Researcher: The target is a methyltransferase from Candidatus Curtissbacteria: MTPADRVIAEIEQNQAKTYLPIIGPEKGQVLVKMVKLVRPKLVVEVGTLVGYSALLIAKHLPDAGRVVTFEIDREVAKIAKKNIEIAGFSHKIDLIVGDAKKTLGRIGKQVDLLFLDAAKEEYLAYLKLVEPLLRKKAVVVADNVKIFADDVSDFLEYVRYSGKYNSEVFDFGQDAVEVSIKL

The starting minibinder is: MRFEKLPFGEMSDEELRRVFSEIMEDLRELEEEIETAPKVKGHLKTLRQFEEVLGRLSVVVWGNPDLEELLKEAGELFKKAMSVYLEKRAQE

The two are predicted to dock like this:
């Protein structure tokens, strides 16, 4: 079992034992599937928390692939950085601490996959900031689109009905993940 | 909300126990408010604030078994309040 597998399993055990708002192993399979299909050179994640999804993405990246992940809370970012280091993925995951609306400009490169899992009311704003960098057929994955549907309604309307994306929902009962492919 | 600006990482275990007690009481009250309200529009914002606060606490209490147990209890109350909200919203 790799160091990354051990860290991922430990985070999942912590969620099962107590409370931790990660995407989790079930919904996380949608994210894994998209990473495998897209084979991204660059993934952008908004909302690092303890690093669970960043590790899950990095584990399935092609050799040259990278993750840039954004976390606003400095204390939370310290935990994520430690997890990334223990997992052995410091060379594949760049963690940027700060407000994503101010720091997303540091990307500077074409984005193949965008994962949204931070402030729900800001999903559309985050998408709009990254959208000029999204390649044709890039994938946007958004967590919590059922449980917080009212908060993400502008984002859902945009990806479903603007004509700019082909969008699909993966429903898990109490929550869902939206997957949107840029046309 | 009254927990948002608290410096959890600087608080003693006893102070954190008090915070958890207050969070759990507030979550029980929120569940009742959702249950009795004619509509549930304002309640999602409050639930989102509790989710954020519990997420911050999950980092702070990491590796402390006694406080992790309180986080579990608060998390169960949060999940119950969210479930009541979702069921009521589905009826609207």
């Amino acid at each position: 079992m790799t160091p990354a597998d051990r860290v991922i399993a430990e985070i999942e055990q912590n969620q099962a034992k107590t409370y931790l708002p990660i995407i989790g192993p079930e919904k996380g399979q949608v994210l894994v599937k998209m990473v495998k299909l897209v084979r991204p050179k660059l993934v952008v994640e908004v909302g690092t928390l303890v690093g669970y999804s960043a590790l899950l993405i990095a584990k399935h990246l092609p050799d040259a692939g990278r993750v840039v992940t954004f976390e606003i809370d400095r204390e939370v970012a310290k935990i994520a950085k430690k997890n990334i280091e223990i997992a052995g993925f410091s060379h594949k995951i760049d963690l940027i601490v700060g407000d994503a609306k101010k720091t997303l400009g540091r990307i500077g490169k074409q984005v193949d996959l965008l994962f949204l899992d931070a402030a729900k009311e800001e999903y559309l704003a985050y998408l709009k900031l990254v959208e000029p960098l999204l390649r044709k057929k890039a994938v946007v994955v958004a967590d919590n689109v059922k449980i917080f549907a009212d908060d993400v309604s502008d984002f859902l309307e945009y990806v479903r009905y603007s004509g700019k994306y082909n969008s699909e929902v993966f429903d898990f009962g109490q929550d869902a993940v939206e997957v949107s492919i840029k046309l | 909300m009254r927990f948002e600006k608290l410096p959890f990482g600087e608080m003693s275990d006893e102070e954190l126990r008090r915070v958890f007690s207050e969070i759990m009481e507030d979550l029980r009250e929120l569940e009742e408010e959702i249950e009795t309200a004619p509509k549930v529009k304002g309640h999602l914002k409050t639930l989102r604030q509790f989710e954020e606060v519990l997420g911050r606490l999950s980092v702070v209490v990491w590796g402390n078994p006694d406080l992790e147990e309180l986080l579990k209890e608060a998390g169960e109350l949060f999940k119950k309040a969210m479930s009541v909200y979702l069921e009521k919203r589905a009826q609207e």

Modeller: Every structure and binding effect here is computed, not measured.

Researcher: I claim the binder's G75E+M82W variant binds better than its parent, the starting design. Agree or disagree?

Modeller: Disagree; it is predicted to bind far worse. In binder helix 3, G75 grazes target Y19, while M82 rests against target I147 and F148. The candidate has no reliable pose. Both edits add bulk, so crowding is plausible, but neither can be singled out.

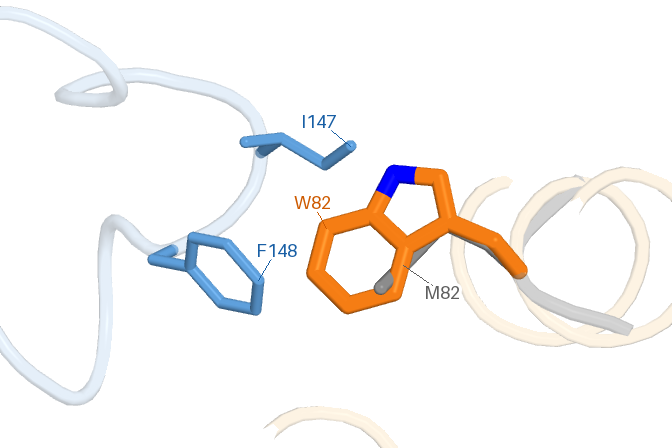
M82W is overlaid on the parent's pose beside target I147 and F148, with the old side chain gray, the new one orange and target residues blue. These views use one predicted model apiece and draw its polar contacts as dashes; only those that persist from model to model count as bonds in the text.

Researcher: Where does G9A+R89Y stand relative to the parent?

Modeller: Behind it in predicted binding. The binder's loop residue G9 only brushes target E75, whereas R89 in helix 3 forms a salt bridge with target D150. Tyrosine cannot supply that charge, which may matter, though the candidate's placement is uncertain.

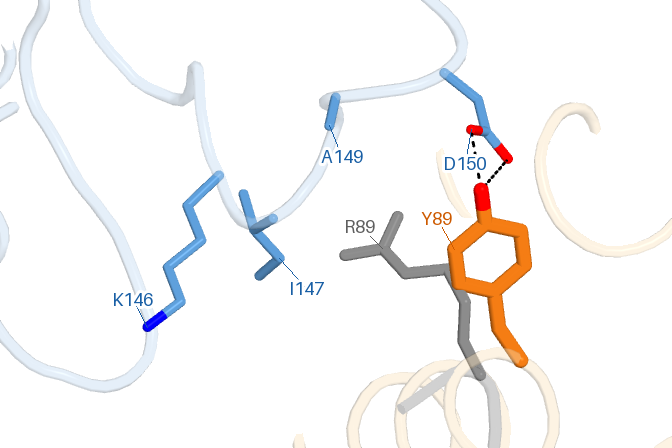
R89Y is shown with target K146, I147 and D150.

Researcher: Does V59A+F78P improve recognition of the target?

Modeller: No, predicted recognition worsens sharply, with no dependable pose. Binder V59 in helix 2 meets target V76 and I79, and F78 in helix 3 meets target Y19. Alanine offers less hydrophobic surface and proline tends to break helices; either could be responsible.

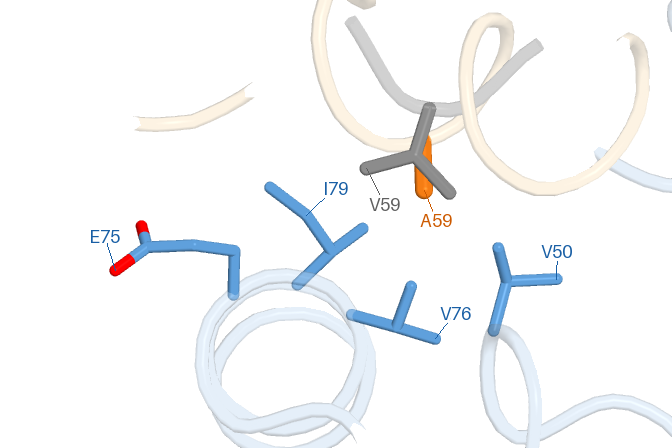
V59A is shown with target V50, V76 and I79.

Researcher: What consequence does R48G+L71F have for binding?

Modeller: Modelled binding becomes much weaker. Binder R48, in helix 2, forms salt bridges with target E121 and D151 and lies against F148. Glycine would forfeit all that. Binder L71, in helix 3, touches target Y19, but without a trustworthy pose I cannot tell whether phenylalanine fits there.

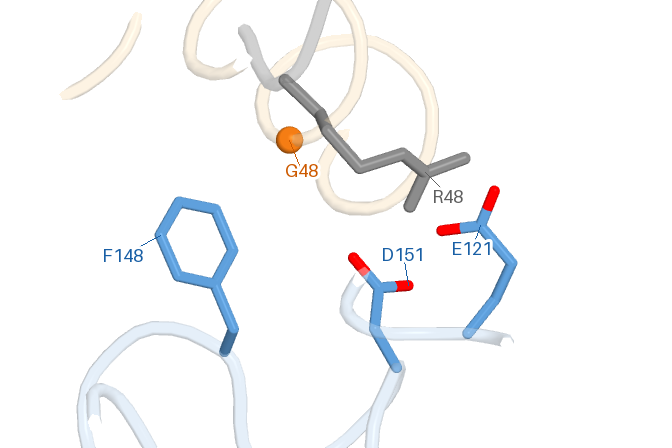
R48G is shown with target E121, F148 and D151.

Researcher: Tag L44F+E68I as better, worse or a tie.

Modeller: Worse, by a large predicted margin, and the new contacts are unresolved. Binder L44 in helix 2 sits against target F148 and D150, and E68 in helix 3 makes a backbone hydrogen bond with target T18. Added bulk at the first or lost polarity at the second could hurt.

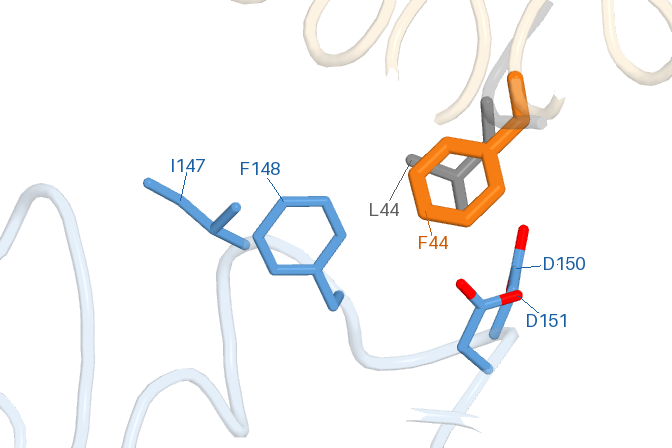
L44F is shown with target F148, D150 and D151.

Researcher: My claim is that E68D alone beats the parent. Do you agree?

Modeller: I disagree; it is predicted to bind worse and finds no convincing pose. Aspartate keeps the charge but is one carbon shorter, so the hydrogen bond with target T18 may depend on reach.

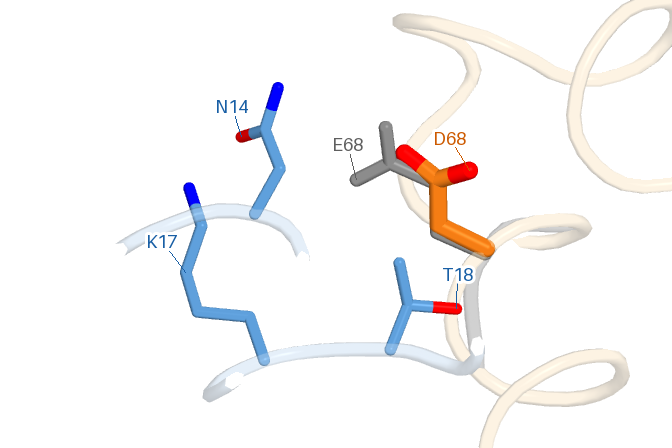
E68D is shown with target N14, K17 and T18.

Researcher: Where does K72R stand against the parent?

Modeller: About level in predicted binding. Binder K72, in helix 3, leans on target T18 and makes a backbone hydrogen bond with it. Arginine keeps the packing, loses the bond and adds contact with target K17. That looks like an even trade, and the parent keeps lysine.

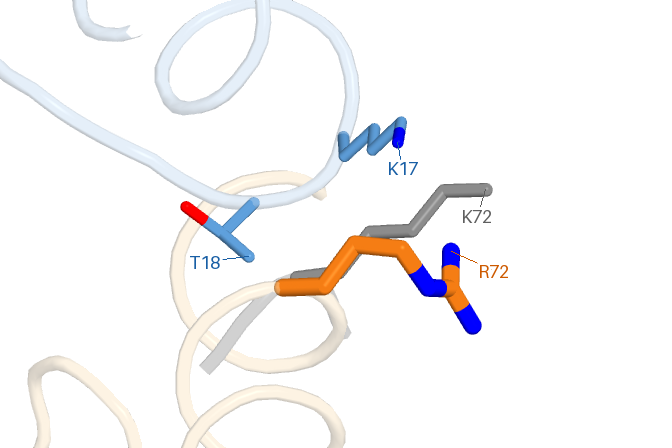
K72R is shown with target K17 and T18.

Researcher: Does L54I+R89I confer better recognition?

Modeller: No, computed recognition worsens, and no clear pose emerges. Binder L54 in helix 2 lies against target Y19, where isoleucine's branching near the backbone might fit less well. Isoleucine at 89 also cannot form the salt bridge with target D150, so the cause is ambiguous.

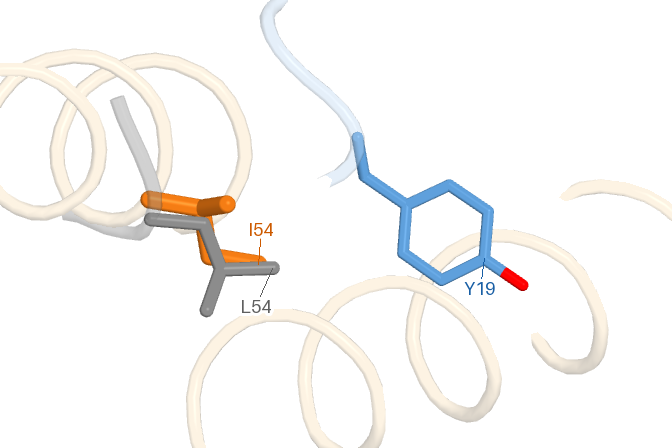
L54I is shown with target Y19.

Researcher: What does W62T do to binding?

Modeller: It is predicted to weaken it. W62, in a binder loop, spreads its rings across target N14, L20 and V50. The candidate cannot be placed reliably, but threonine is probably too small to cover that patch.

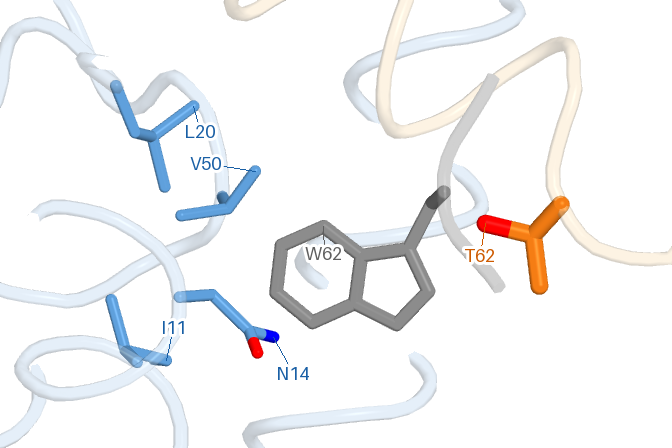
W62T is shown with target I11, N14, L20 and V50.

Researcher: Is E68D+K72E better, worse or tied?

Modeller: Far worse in the prediction, with no settled pose. Both binder positions originally hydrogen-bond with target T18. The drop exceeds that of E68D alone, suggesting that reversing the charge at 72 adds harm, though the contacts don't establish why.

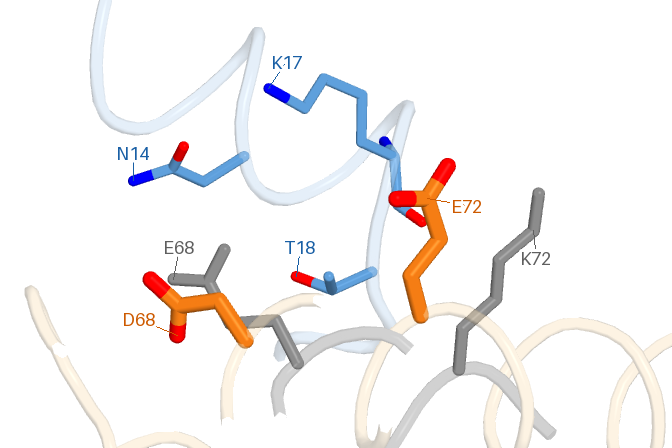
E68D+K72E is shown with target N14, K17 and T18.

Researcher: Suppose I call G9Y+K72Y a better binder than the parent. Agree or disagree?

Modeller: Disagree; expected binding is worse. Bulky rings replace the binder's flexible glycine near target E75 and its lysine against target T18. Either might fit poorly, but the pose is too uncertain to say.

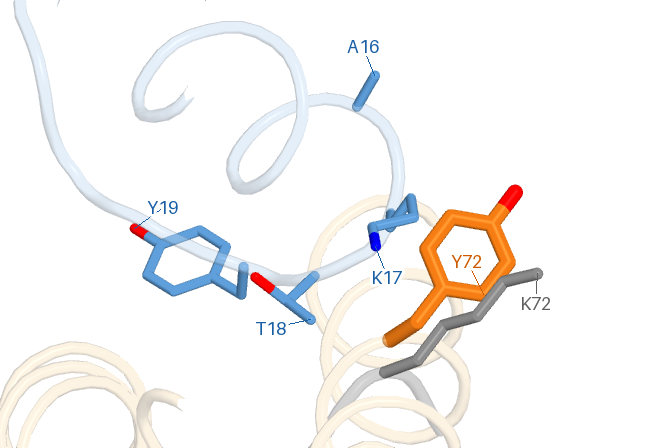
K72Y is shown with target K17, T18 and Y19.

Researcher: How does R56K+K72V compare with the parent?

Modeller: It falls behind in the prediction and lacks a credible pose. Binder R56, in helix 2, only skims target D73, and lysine keeps its charge. Valine at 72 is short and less suited to helices, so it might disturb the contact with target T18, though its effect isn't isolated.

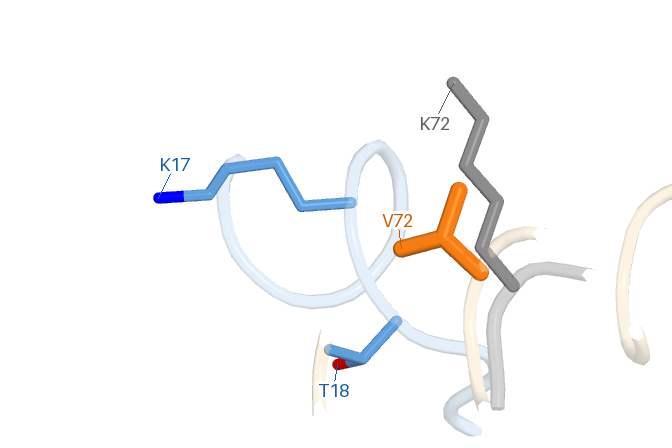
K72V is shown with target K17 and T18.

Researcher: Does R48K+R89M help the binder recognize the target?

Modeller: No, modelled recognition worsens greatly, leaving the placement unclear. The two binder arginines form salt bridges with the target's acidic E121, D150 and D151. Methionine is uncharged, and lysine lacks arginine's broad hydrogen-bonding group, so both edits may contribute.

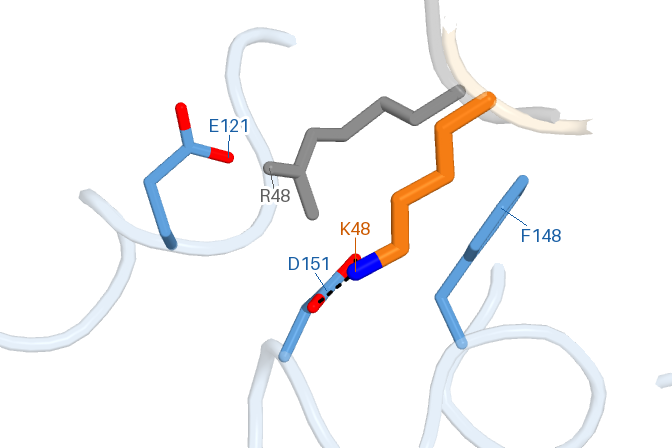
R48K is shown with target E121, F148 and D151.

Researcher: What is the consequence of S58A+E68Q?

Modeller: Predicted binding becomes much stronger, and this candidate replaces the starting design as the parent. Binder S58 in helix 2 lightly touches target Y19, L20 and P21; alanine still brushes the first two. Binder Q68 retains the backbone hydrogen bond with target T18. Such similar contacts don't explain the gain. Alanine may steady the helix, while glutamine keeps glutamate's reach without its charge, but neither earns the credit alone.

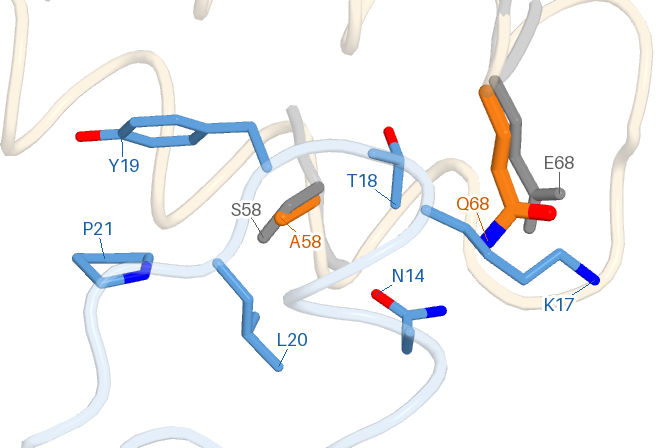
S58A+E68Q is shown with target T18, Y19, L20 and P21.

Researcher: Which tag fits E51R: better, worse or tie?

Modeller: Better, as predicted against the new parent, so the edit carries forward. Binder E51 in helix 2 rests on target F148. Arginine keeps that contact and also reaches target P21. The extra packing may outweigh its closeness to the target's positively charged K120.

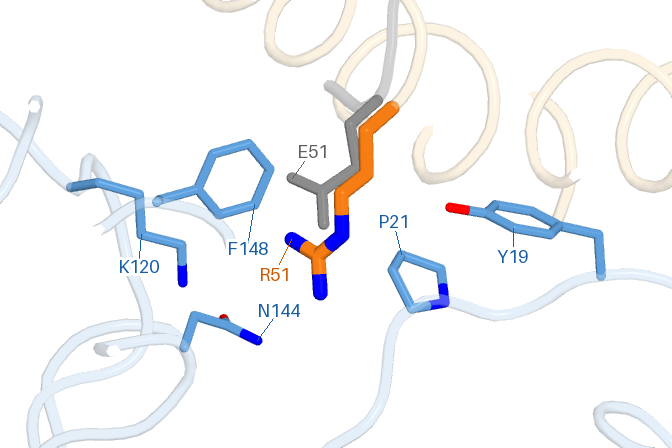
E51R is shown with target P21, K120 and F148.

Researcher: I claim W62S improves on this parent. Agree or disagree?

Modeller: Disagree; it is predicted to bind far worse. Binder W62 now covers target I11, N14, L20 and V50, whereas serine holds no lasting contact. As with threonine, a small polar side chain seems unable to replace the large ring system.

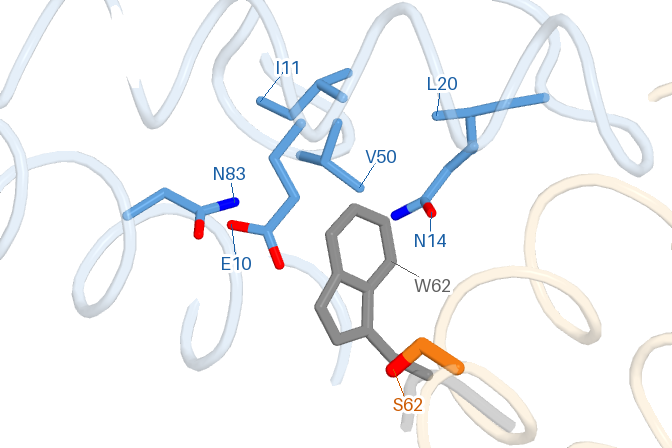
W62S is shown with target I11, N14, L20 and V50.

Researcher: Where does R51Y+V60A stand relative to the parent?

Modeller: Ahead in predicted binding, and both helix 2 edits are kept. Binder Y51 preserves the packing against target P21 and F148, adds a hydrogen bond to target N144 and removes the positive charge beside target K120. That could explain the gain. Binder position 60 has no stable target contact before or after, though V60A could act indirectly.

Elsewhere, binder Q68 and K72 regain backbone hydrogen bonds with target T18, binder F78 loses contact with target Y19, and binder E52 comes near the like-charged target E121.

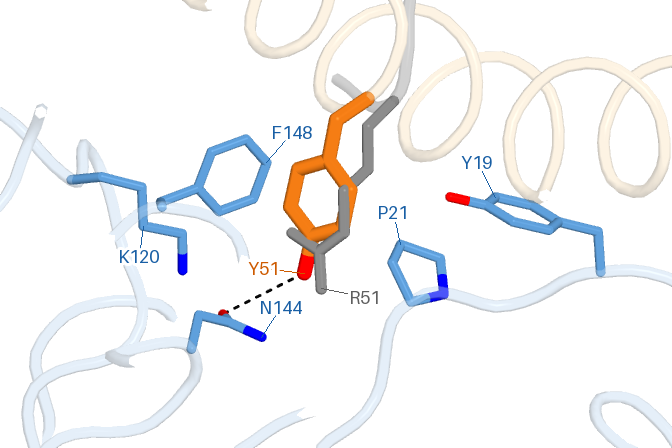
R51Y is shown with target P21, K120, N144 and F148.

Researcher: Which design is best overall?

Modeller: The one carrying E51Y+S58A+V60A+E68Q, which has a confidently modelled interface and is predicted to bind far better than the start: MRFEKLPFGEMSDEELRRVFSEIMEDLRELEEEIETAPKVKGHLKTLRQFYEVLGRLAVAVWGNPDLQELLKEAGELFKKAMSVYLEKRAQE

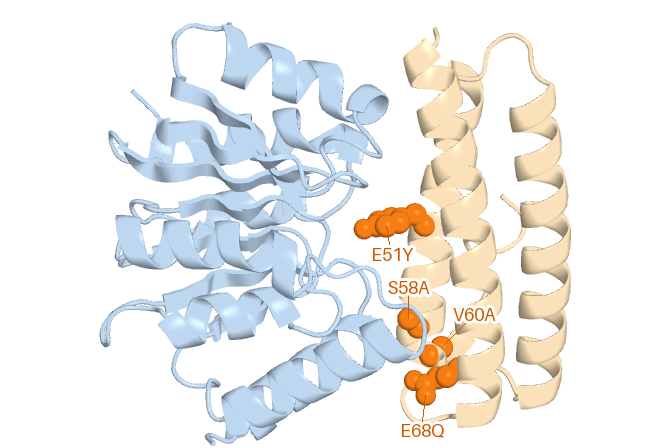
The final complex shows the target in pale blue and the binder in pale orange, with side chains that differ from the start as orange spheres.

Researcher: What does this target want from a binder?

Modeller: The predictions favor a large aromatic at binder position 62, covering target I11, N14, L20 and V50. At 51 they favor a side chain that spans target P21 and F148, with tyrosine also bonding to N144. Beside target T18, they favor a long polar residue at 68, glutamine in the best design, and lysine or arginine at 72. Alanines at 58 and 60 accompany gains, but their own contributions are unknown.

The favored design also keeps broad packing: binder L44 and M82 against target F148, M82 and L86 against target I147, V59 against target V76 and I79, and L54, L71 and K79 around target Y19. Its arginines answer the target's acids, R48 pairing with E121 and D151, R56 with D73, and R89 with D150, which also hydrogen-bonds with binder Y85.

The clearest things to avoid are small polar residues at 62 and aspartate at 68. Paired edits also argue, less directly, against replacing R48 or R89, making 72 acidic, putting proline in helix 3, or adding bulk at 44, 75 and 82.